The target is a putative acyl carrier protein from Pseudomonas.

Target sequence: MDKKTTIKHWLVAYIADLVGIDQAEVAQDVPFSTFGLDSAAVIGMTGDLSDWLSTEIDPTVVYEHPTIEALATHAWEASETAAA

Starting antibody Fv, with heavy (HC) and light (LC) chains each numbered sequentially: VH: DVQLQESGPSLVKPSQTLSLTCSVTGDSVTSNYWSWIRKFPGNRLEYMGYVKERGGTVYNPSLKSRISITRDTSKNQYYLDLNSVTTEDTATYYCANFPPEYWGQGTLVTVSA VL: DIVLTQSPATLSVTPGNSVSLSCRASQSILNLLHWYQQKSHESPRLLIKYASELESGIPSRFSGSGSGTDFTLSINSVETEDFGMYFCQQEGGNLLTFGGGTKLEIK

Co-folded model of the target and the binder:
């Protein structure tokens, strides 16, 4: 287990609950639009992620990091530099 | 295999600083997050805090004014300092990775005059 | 602060029977819940990670279920080596917390 893996689990569980599908159906290497999420939903998810990590994550990073894998890596990097 | 081993005093006087060492083998103290956790008499576990890969720390708010977690990358060790101890700090202290998967054996520290 | 409430506090069981242990969170923690076993004079042992993932080397009679606020550890056909304390632990908040534990003892 490590922090990046925990962030991936958070994102999988969040999207599965939001969309109403099983967590096993949430692929981590596909764009968020694959799940039918619009830009507002993804930006809202980034805001909730920021709150959970106590880390400011620019919501526009989802355009550069449009998958769970990419966003989790970015969020982990951001959380490494944040004060507790 | 990751292995952790606590070391330090088993008896500390009230008002002193409790200082413990965790020696890590099988992983680097800079390649993971590393935790201190304690178990009180009566089987209550408390997460004390952890150090991140790049050296930032997160502390339990109830301990924040008294706790320090540091590391020495050349010795592959990390440390707990708990200041101003009282008898209520008597516990078994564990080091672990984060989230806790590998635990040390634990060391009982008694705070007594 | 996220509070984890474990019930029952003590569970007495005859070996061979099955049991379920409850952990309830004061707010949603999604699936970020881990289960530990601790026997007398031993360190905690990770059993289940992320609510339902069995840790490598843990017998398949252990299983975990639940998400959100309500989580269950199940032990199918309890063996004598299973007696001891069981703790849940959450990562759903920035402050990590443990439940108060359930003692599993022989009936």
């Amino acid at each position: 287990m490590d922090k990046k893996t925990t962030i991936k689990h958070w994102l999988v569980a969040y999207i599965a609950d939001l969309v109403g599908i099983d967590q096993a159906e949430v692929a981590q290497d596909v764009p968020f639009s694959t799940f039918g999420l619009d830009s507002a939903a993804v930006i809202g998810m980034t805001g909730d992620l920021s709150d959970w990590l106590s880390t400011e994550i620019d919501p526009t990073v989802v355009y550069e990091h449009p998958t769970i894998e990419a966003l989790a890596t970015h969020a982990w990097e951001a959380s490494e530099t944040a004060a507790a | 295999d990751v292995q952790l081993q606590e070391s330090g005093p088993s008896l500390v006087k009230p008002s002193q600083t409790l200082s413990l060492t965790c020696s890590v083998t099988g992983d680097s103290v800079t390649s993971n997050y590393w935790s201190w956790i304690r178990k009180f008499p009566g089987n209550r576990l408390e997460y004390m805090g952890y150090v991140k890969e790049r050296g930032g720390t997160v502390y339990n708010p109830s301990l924040k004014s008294r706790i320090s977690i540091t590391r020495d990358t050349s010795k592959n060790q990390y440390y707990l300092d708990l200041n101003s101890v009282t008898t209520e700090d008597t516990a078994t202290y564990y080091c672990a990775n984060f989230p806790p998967e590998y635990w040390g054996q634990g060391t009982l520290v008694t705070v007594s005059a | 602060d996220i509070v984890l409430t474990q019930s029952p506090a003590t569970l007495s069981v005859t070996p061979g029977n099955s049991v379920s242990l409850s952990c309830r969170a004061s707010q949603s923690i999604l699936n970020l819940l881990h289960w530990y076993q601790q026997k007398s004079h031993e360190s905690p042992r990770l059993l289940i990670k992320y609510a339902s993932e069995l840790e490598s080397g843990i017998p398949s009679r252990f299983s975990g279920s639940g998400s959100g606020t309500d989580f269950t550890l199940s032990i199918n056909s309890v063996e004598t080596e299973d007696f001891g304390m069981y703790f849940c632990q959450q990562e759903g908040g920035n402050l990590l917390t443990f439940g108060g534990g359930t003692k599993l003892e022989i009936k």

All structures and binding effects here are computed predictions, not measurements.

HC P99 rests on target M1 and D2, while LC Y50 lies against target M1, T5, T6 and H9 and hydrogen-bonds to T6. True or false: HC P99R with LC Y50T would boost affinity? False; predicted affinity drops steeply. The arginine bonds to T6, but the threonine only grazes H9, and LC E53 loses its bond to H9. The small threonine probably cannot replace the ring's broad surface. The starting design remains the best design so far, the base for each new round.

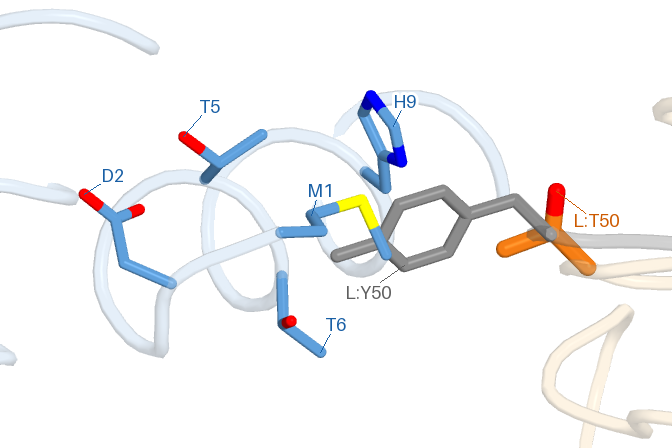
LC Y50T near target M1, T5, T6 and H9, with the old side chain gray, the new one orange and target residues blue. Only one of the repeated predictions is pictured each time, with dashes for its possible hydrogen bonds; a bond that most other predictions lack is treated as absent in the text.

HC K52 hydrogen-bonds to the backbone of target S79. Does the HC K52L variant hold on more tightly? Seemingly not; its predicted grip loosens greatly, and no reliable pose emerges. Leucine's side chain cannot donate a hydrogen bond, which may explain the loss.

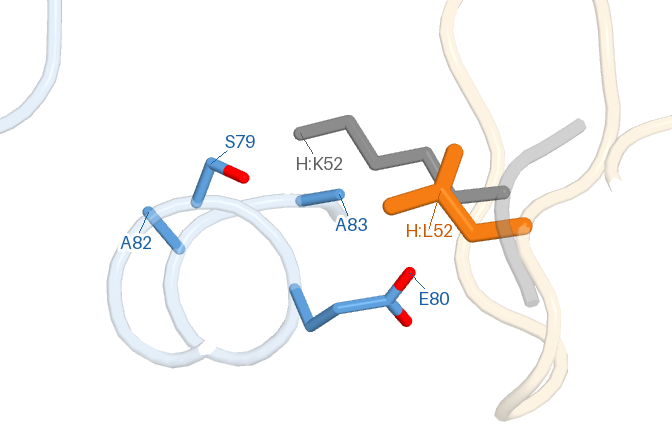
HC K52L near target S79, E80, A82 and A83.

LC L30 packs against target W10 and A13, and LC E91 hydrogen-bonds to target T6 and, through a backbone contact, W52. After LC L30F and E91Q, does the binder bind more or less avidly? Much less avidly, the prediction suggests. The complex is too uncertain to show contacts, so neither change can be singled out.

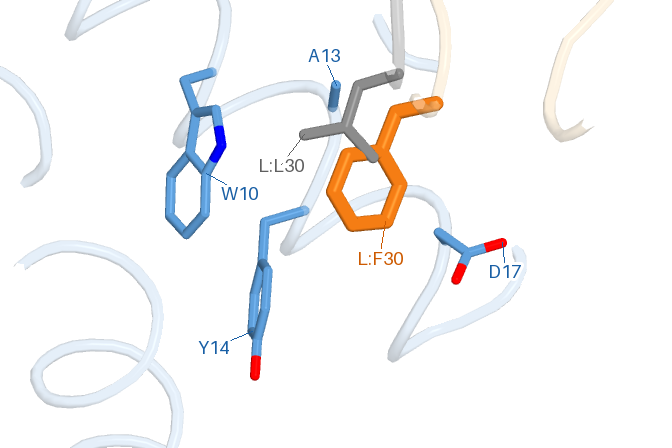
LC L30F near target W10, A13, Y14 and D17.

LC G93 only brushes target W52. Is the LC G93L variant expected to keep, gain or lose binding? It is likely to lose a great deal, and it finds no dependable pose. The loop may need glycine's flexibility or lack room for leucine.

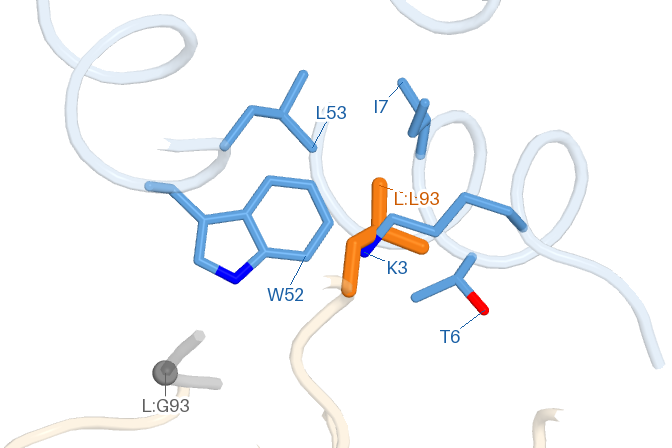
LC G93L, laid onto the earlier design's pose, near target K3, T6 and W52.

HC R54 lies against target E80 and shares a backbone hydrogen bond with it, while LC L32 nestles among target T6, H9, W10 and W52. True or false: HC R54G with LC L32F would raise affinity? False; predicted affinity falls sharply, and the placement becomes uncertain. Removing a positive charge beside E80 could hurt, as could crowding the tryptophans with a rigid ring.

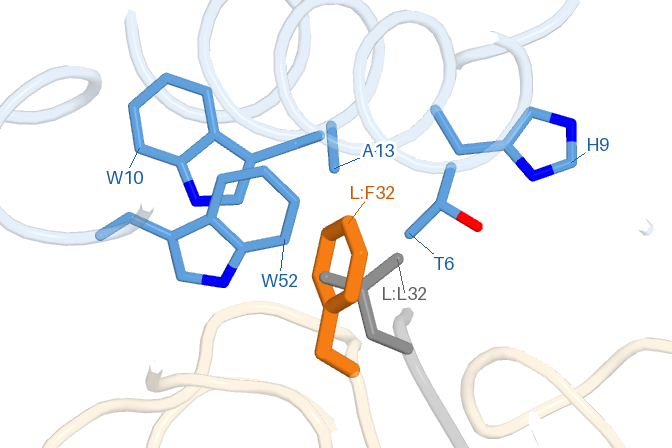
LC L32F near target T6, H9, W10 and W52.

The next round returns to LC L30, on target W10 and A13, and LC E91, bonded to target T6. Does the LC L30E and E91N variant hold on more tightly? Seemingly not; its computed grip is far looser, with no trustworthy pose. A charge plausibly suits that hydrophobic patch poorly, and the shorter asparagine may not reach T6.

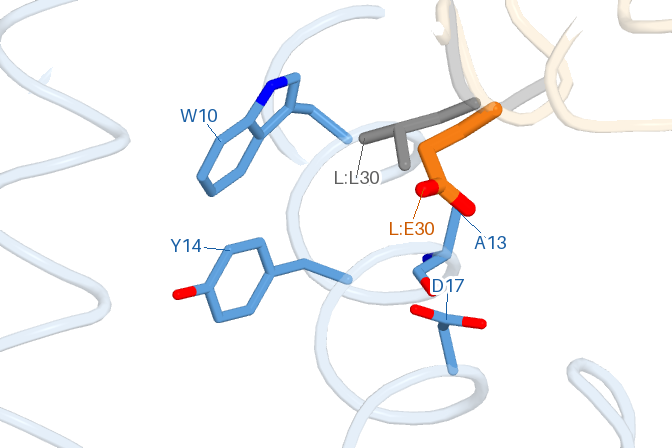
LC L30E, laid onto the earlier design's pose, near target W10, A13, Y14 and D17.

LC Y50 covers the target's N-terminal stretch, and LC E53 hydrogen-bonds to target H9. After LC Y50L and E53D, is binding more or less avid? Far less avid, according to the model, which cannot settle on a pose. Losing the ring and shortening the acid could each weaken the hold around H9.

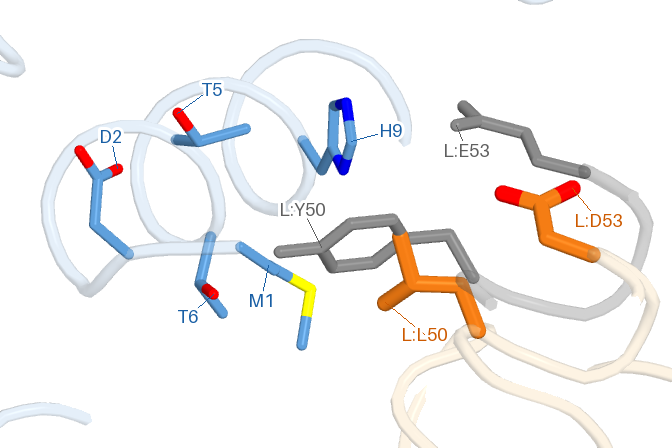
LC Y50L and E53D near target M1, T5, T6 and H9.

HC F98 skims target M1, D2 and K3, while LC L32 sits among target T6, H9, W10 and W52. Should we expect HC F98Y with LC L32F to keep, gain or lose binding? It is likely to lose binding. The tyrosine hydrogen-bonds to K3, but the new phenylalanine misses T6, and HC Y33 and E101 lose their bonds to target W76 and M1. The ring at LC 32 may shift how the binder sits.

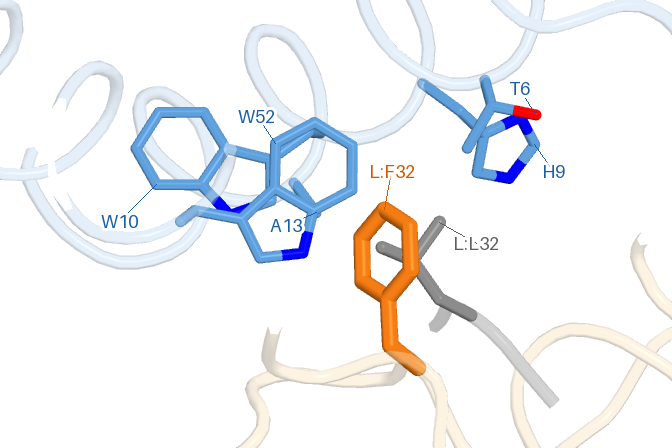
LC L32F near target T6, H9, W10 and W52.

HC V58 has no lasting contact with the target, whereas LC Y50 spans target M1, T5, T6 and H9. True or false: HC V58M with LC Y50M would boost affinity? False; modelled affinity plunges, and no convincing pose remains. Threonine, leucine and methionine at LC 50 all fare badly, suggesting that the ring matters, though each comes with another change.

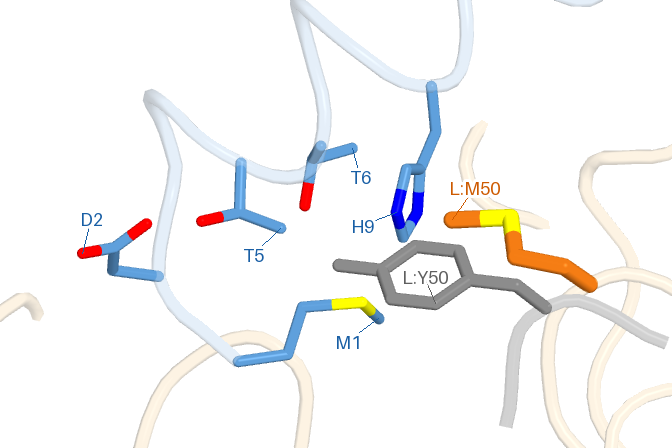
LC Y50M near target M1, T5, T6 and H9.

HC P100 grazes target M1, and LC G92 has a backbone hydrogen bond with target W52. Does the HC P100D and LC G92M variant hold on more tightly? Seemingly not; its predicted grip stays similar, and neither change is kept. The aspartate makes no stable contact. The methionine packs against target W10 and W52, but LC L32 leaves W10 and LC E91 loses its bond to W52, so gains and losses may cancel.

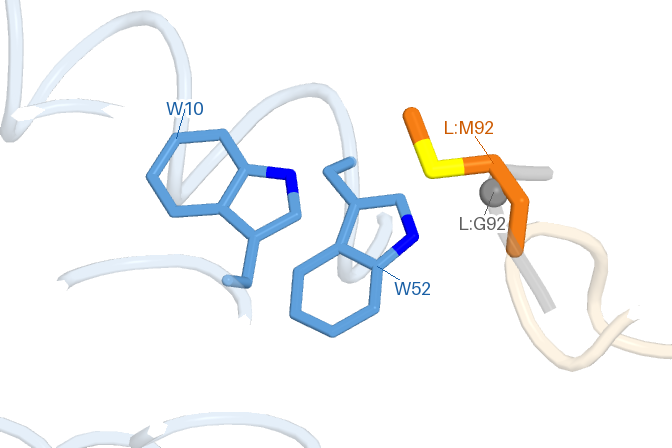
LC G92M near target W10 and W52.

After LC G92A alone, at that same backbone link to target W52, does the binder bind more or less avidly? Much less avidly, the model suggests. The link survives, but LC E91 again loses its own bond to W52. Perhaps a side chain here disturbs the loop, and alanine is too short to compensate with packing as methionine might.

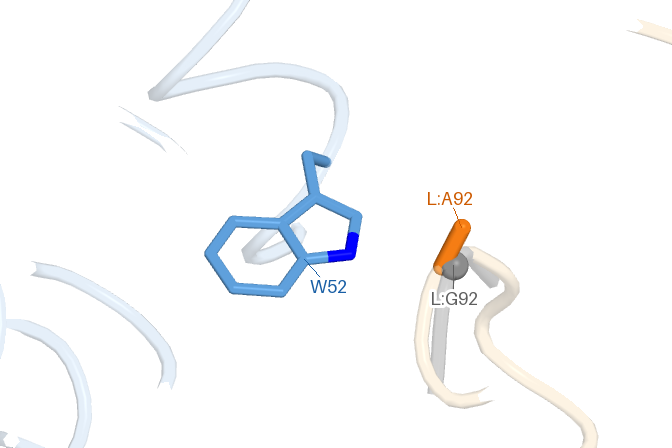
LC G92A near target W52.

HC E53 rests on target W76, and LC N31 hydrogen-bonds to target Q23. Is HC E53L with LC N31D expected to keep, gain or lose binding? It is likely to lose heavily. Without a credible pose, there are no contacts to explain why.

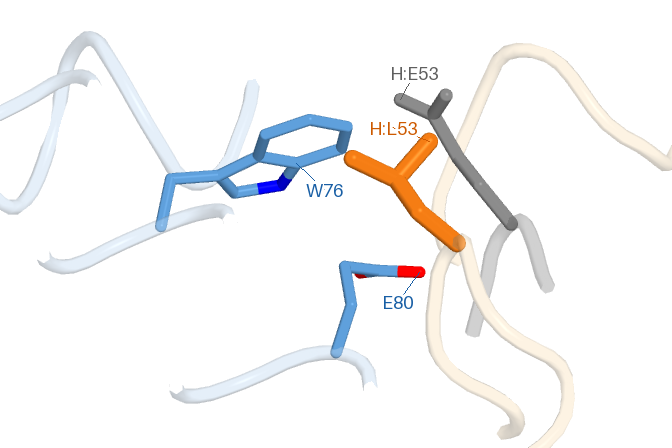
HC E53L, laid onto the earlier design's pose, near target W76 and E80.

HC F98 lies at the edge of target M1, D2 and K3. True or false: HC F98Y alone would boost affinity? True; predicted affinity goes up, and this becomes the best design so far. The added hydroxyl hydrogen-bonds to K3, apparently turning a glancing contact into a useful one. This also points to LC L32F as the liability in their earlier pairing.

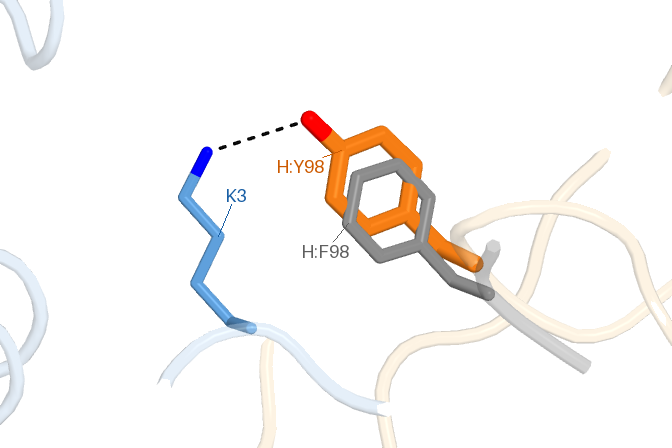
HC F98Y near target K3.

In this design, HC E53 still rests on target W76, and LC N31 touches target A13 as well as bonding to Q23. Does the HC E53Q and LC N31D variant hold on more tightly? Seemingly not; its predicted grip loosens drastically, and its pose is unresolved. Both pairings with LC N31D so far remove the charge at HC 53, so either position could be responsible.

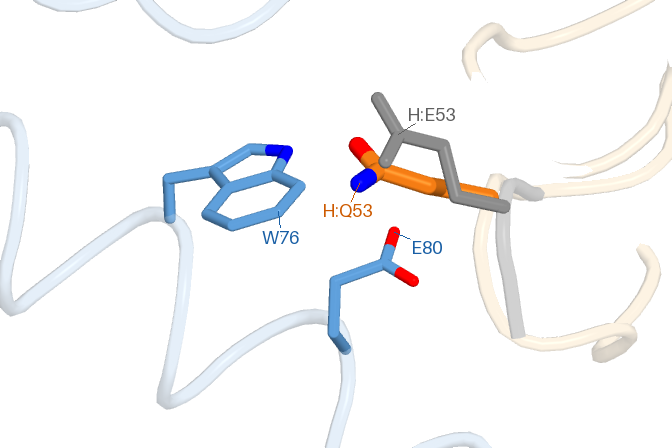
HC E53Q, laid onto the earlier design's pose, near target W76 and E80.

HC P99 sits on target M1 and D2, and LC L32 now touches target H9, W10 and W52. After HC P99G and LC L32M, is binding more or less avid? More avid, the prediction says, and both changes are carried forward. The glycine hardly meets M1, while the methionine keeps leucine's contacts and reaches target T6. LC G93 gains a backbone bond with target K3, although LC Y50 loses its bond to T6. Added flexibility may improve the fit, but the credit belongs to the pair.

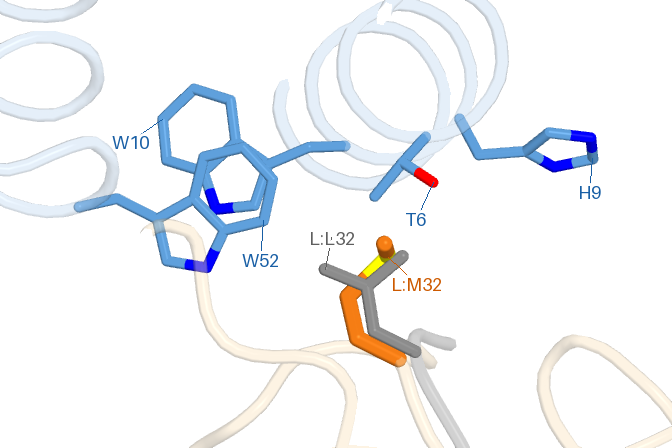
LC L32M near target T6, H9, W10 and W52.

HC G99 now just brushes target M1, and LC E91 packs against and bonds to target T6. Would you expect HC G99P with LC E91Q to keep, gain or lose binding? It is likely to lose a lot. Proline rests on M1 again, and the glutamine exchanges the T6 contacts for a backbone bond with target W52. LC M32 leaves T6 and LC G93 releases K3, so the preceding round's fit seems undone.

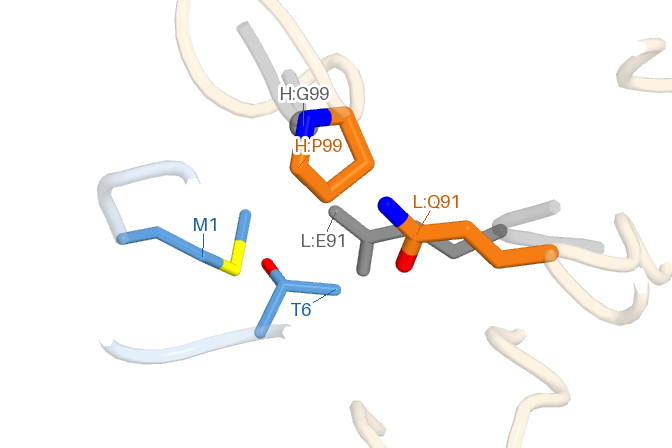
LC E91Q and HC G99P near target M1 and T6.

HC Y33 packs against target K3 and E80 and hydrogen-bonds to W76 and E80, while HC E53 also leans on W76. True or false: HC Y33R with E53M would raise affinity? False; computed affinity drops severely, and the binder cannot be placed reliably. Arginine probably cannot copy tyrosine's mix of flat packing and hydrogen bonding, and it may repel K3. The HC 53 change could also contribute.

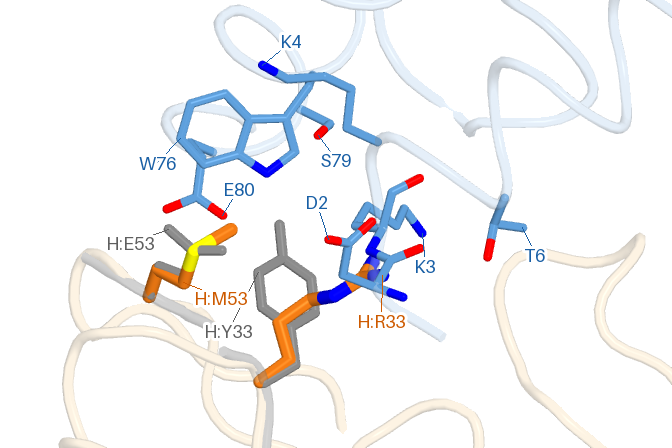
HC Y33R and E53M, laid onto the earlier design's pose, near target K3, W76, S79 and E80.

LC N31 bonds to target Q23, and LC E91 to target T6. Does the LC N31D and E91Q variant hold on more tightly? Seemingly yes; its predicted grip tightens, and both changes are kept. The aspartate retains Q23 and also packs against and bonds to target H9, a good partner for a carboxylate. The glutamine rests on T6 and makes a backbone bond with target W52, while HC Y98 loses its bond to K3. Both changes appear in earlier losses, so their partners there may be at fault, or the two may need each other.

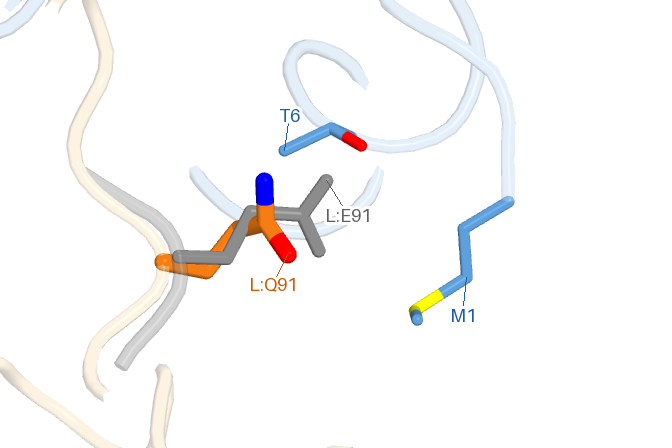
LC E91Q near target M1 and T6.

This design is the best overall. It carries HC F98Y and P99G with LC N31D, L32M and E91Q, and it is predicted to bind far better than the start, with a confidently modelled interface.

Final sequence: VH: DVQLQESGPSLVKPSQTLSLTCSVTGDSVTSNYWSWIRKFPGNRLEYMGYVKERGGTVYNPSLKSRISITRDTSKNQYYLDLNSVTTEDTATYYCANYGPEYWGQGTLVTVSA VL: DIVLTQSPATLSVTPGNSVSLSCRASQSILDMLHWYQQKSHESPRLLIKYASELESGIPSRFSGSGSGTDFTLSINSVETEDFGMYFCQQQGGNLLTFGGGTKLEIK

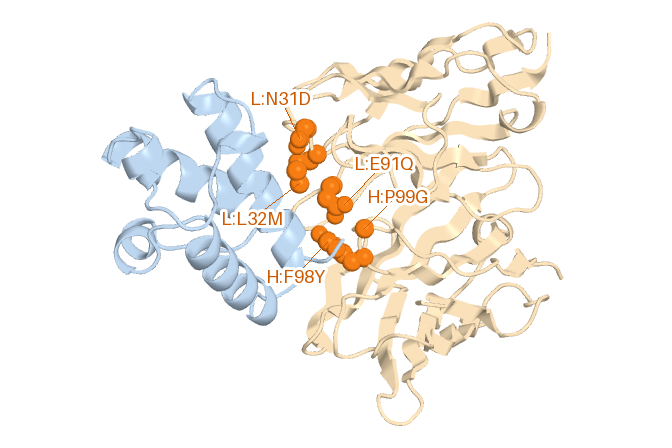
The final complex, with the target pale blue, the binder pale orange and side chains that differ from the start as orange spheres.

Against target H9, W10, A13 and W52, the predictions favor non-aromatic hydrophobic side chains, leucine at LC 30 and methionine at LC 32. Beside them, they favor aspartate at LC 31, bonding to target H9 and Q23, paired with glutamine at LC 91. The target's N-terminal stretch suits tyrosines at LC 50 and HC 98, with glycine at HC 99 alongside the LC 32 methionine. Around target W76 to E80, they favor keeping HC Y33, K52, E53 and R54, which supply packing, hydrogen bonds and, in the final model, a salt bridge from HC R54 to target E77.

The clearest changes to avoid are HC K52L and LC L32F, G92A and G93L. Replacing LC L30 or Y50, or HC Y33, E53 or R54, is also predicted to go badly, though that evidence comes only from paired changes.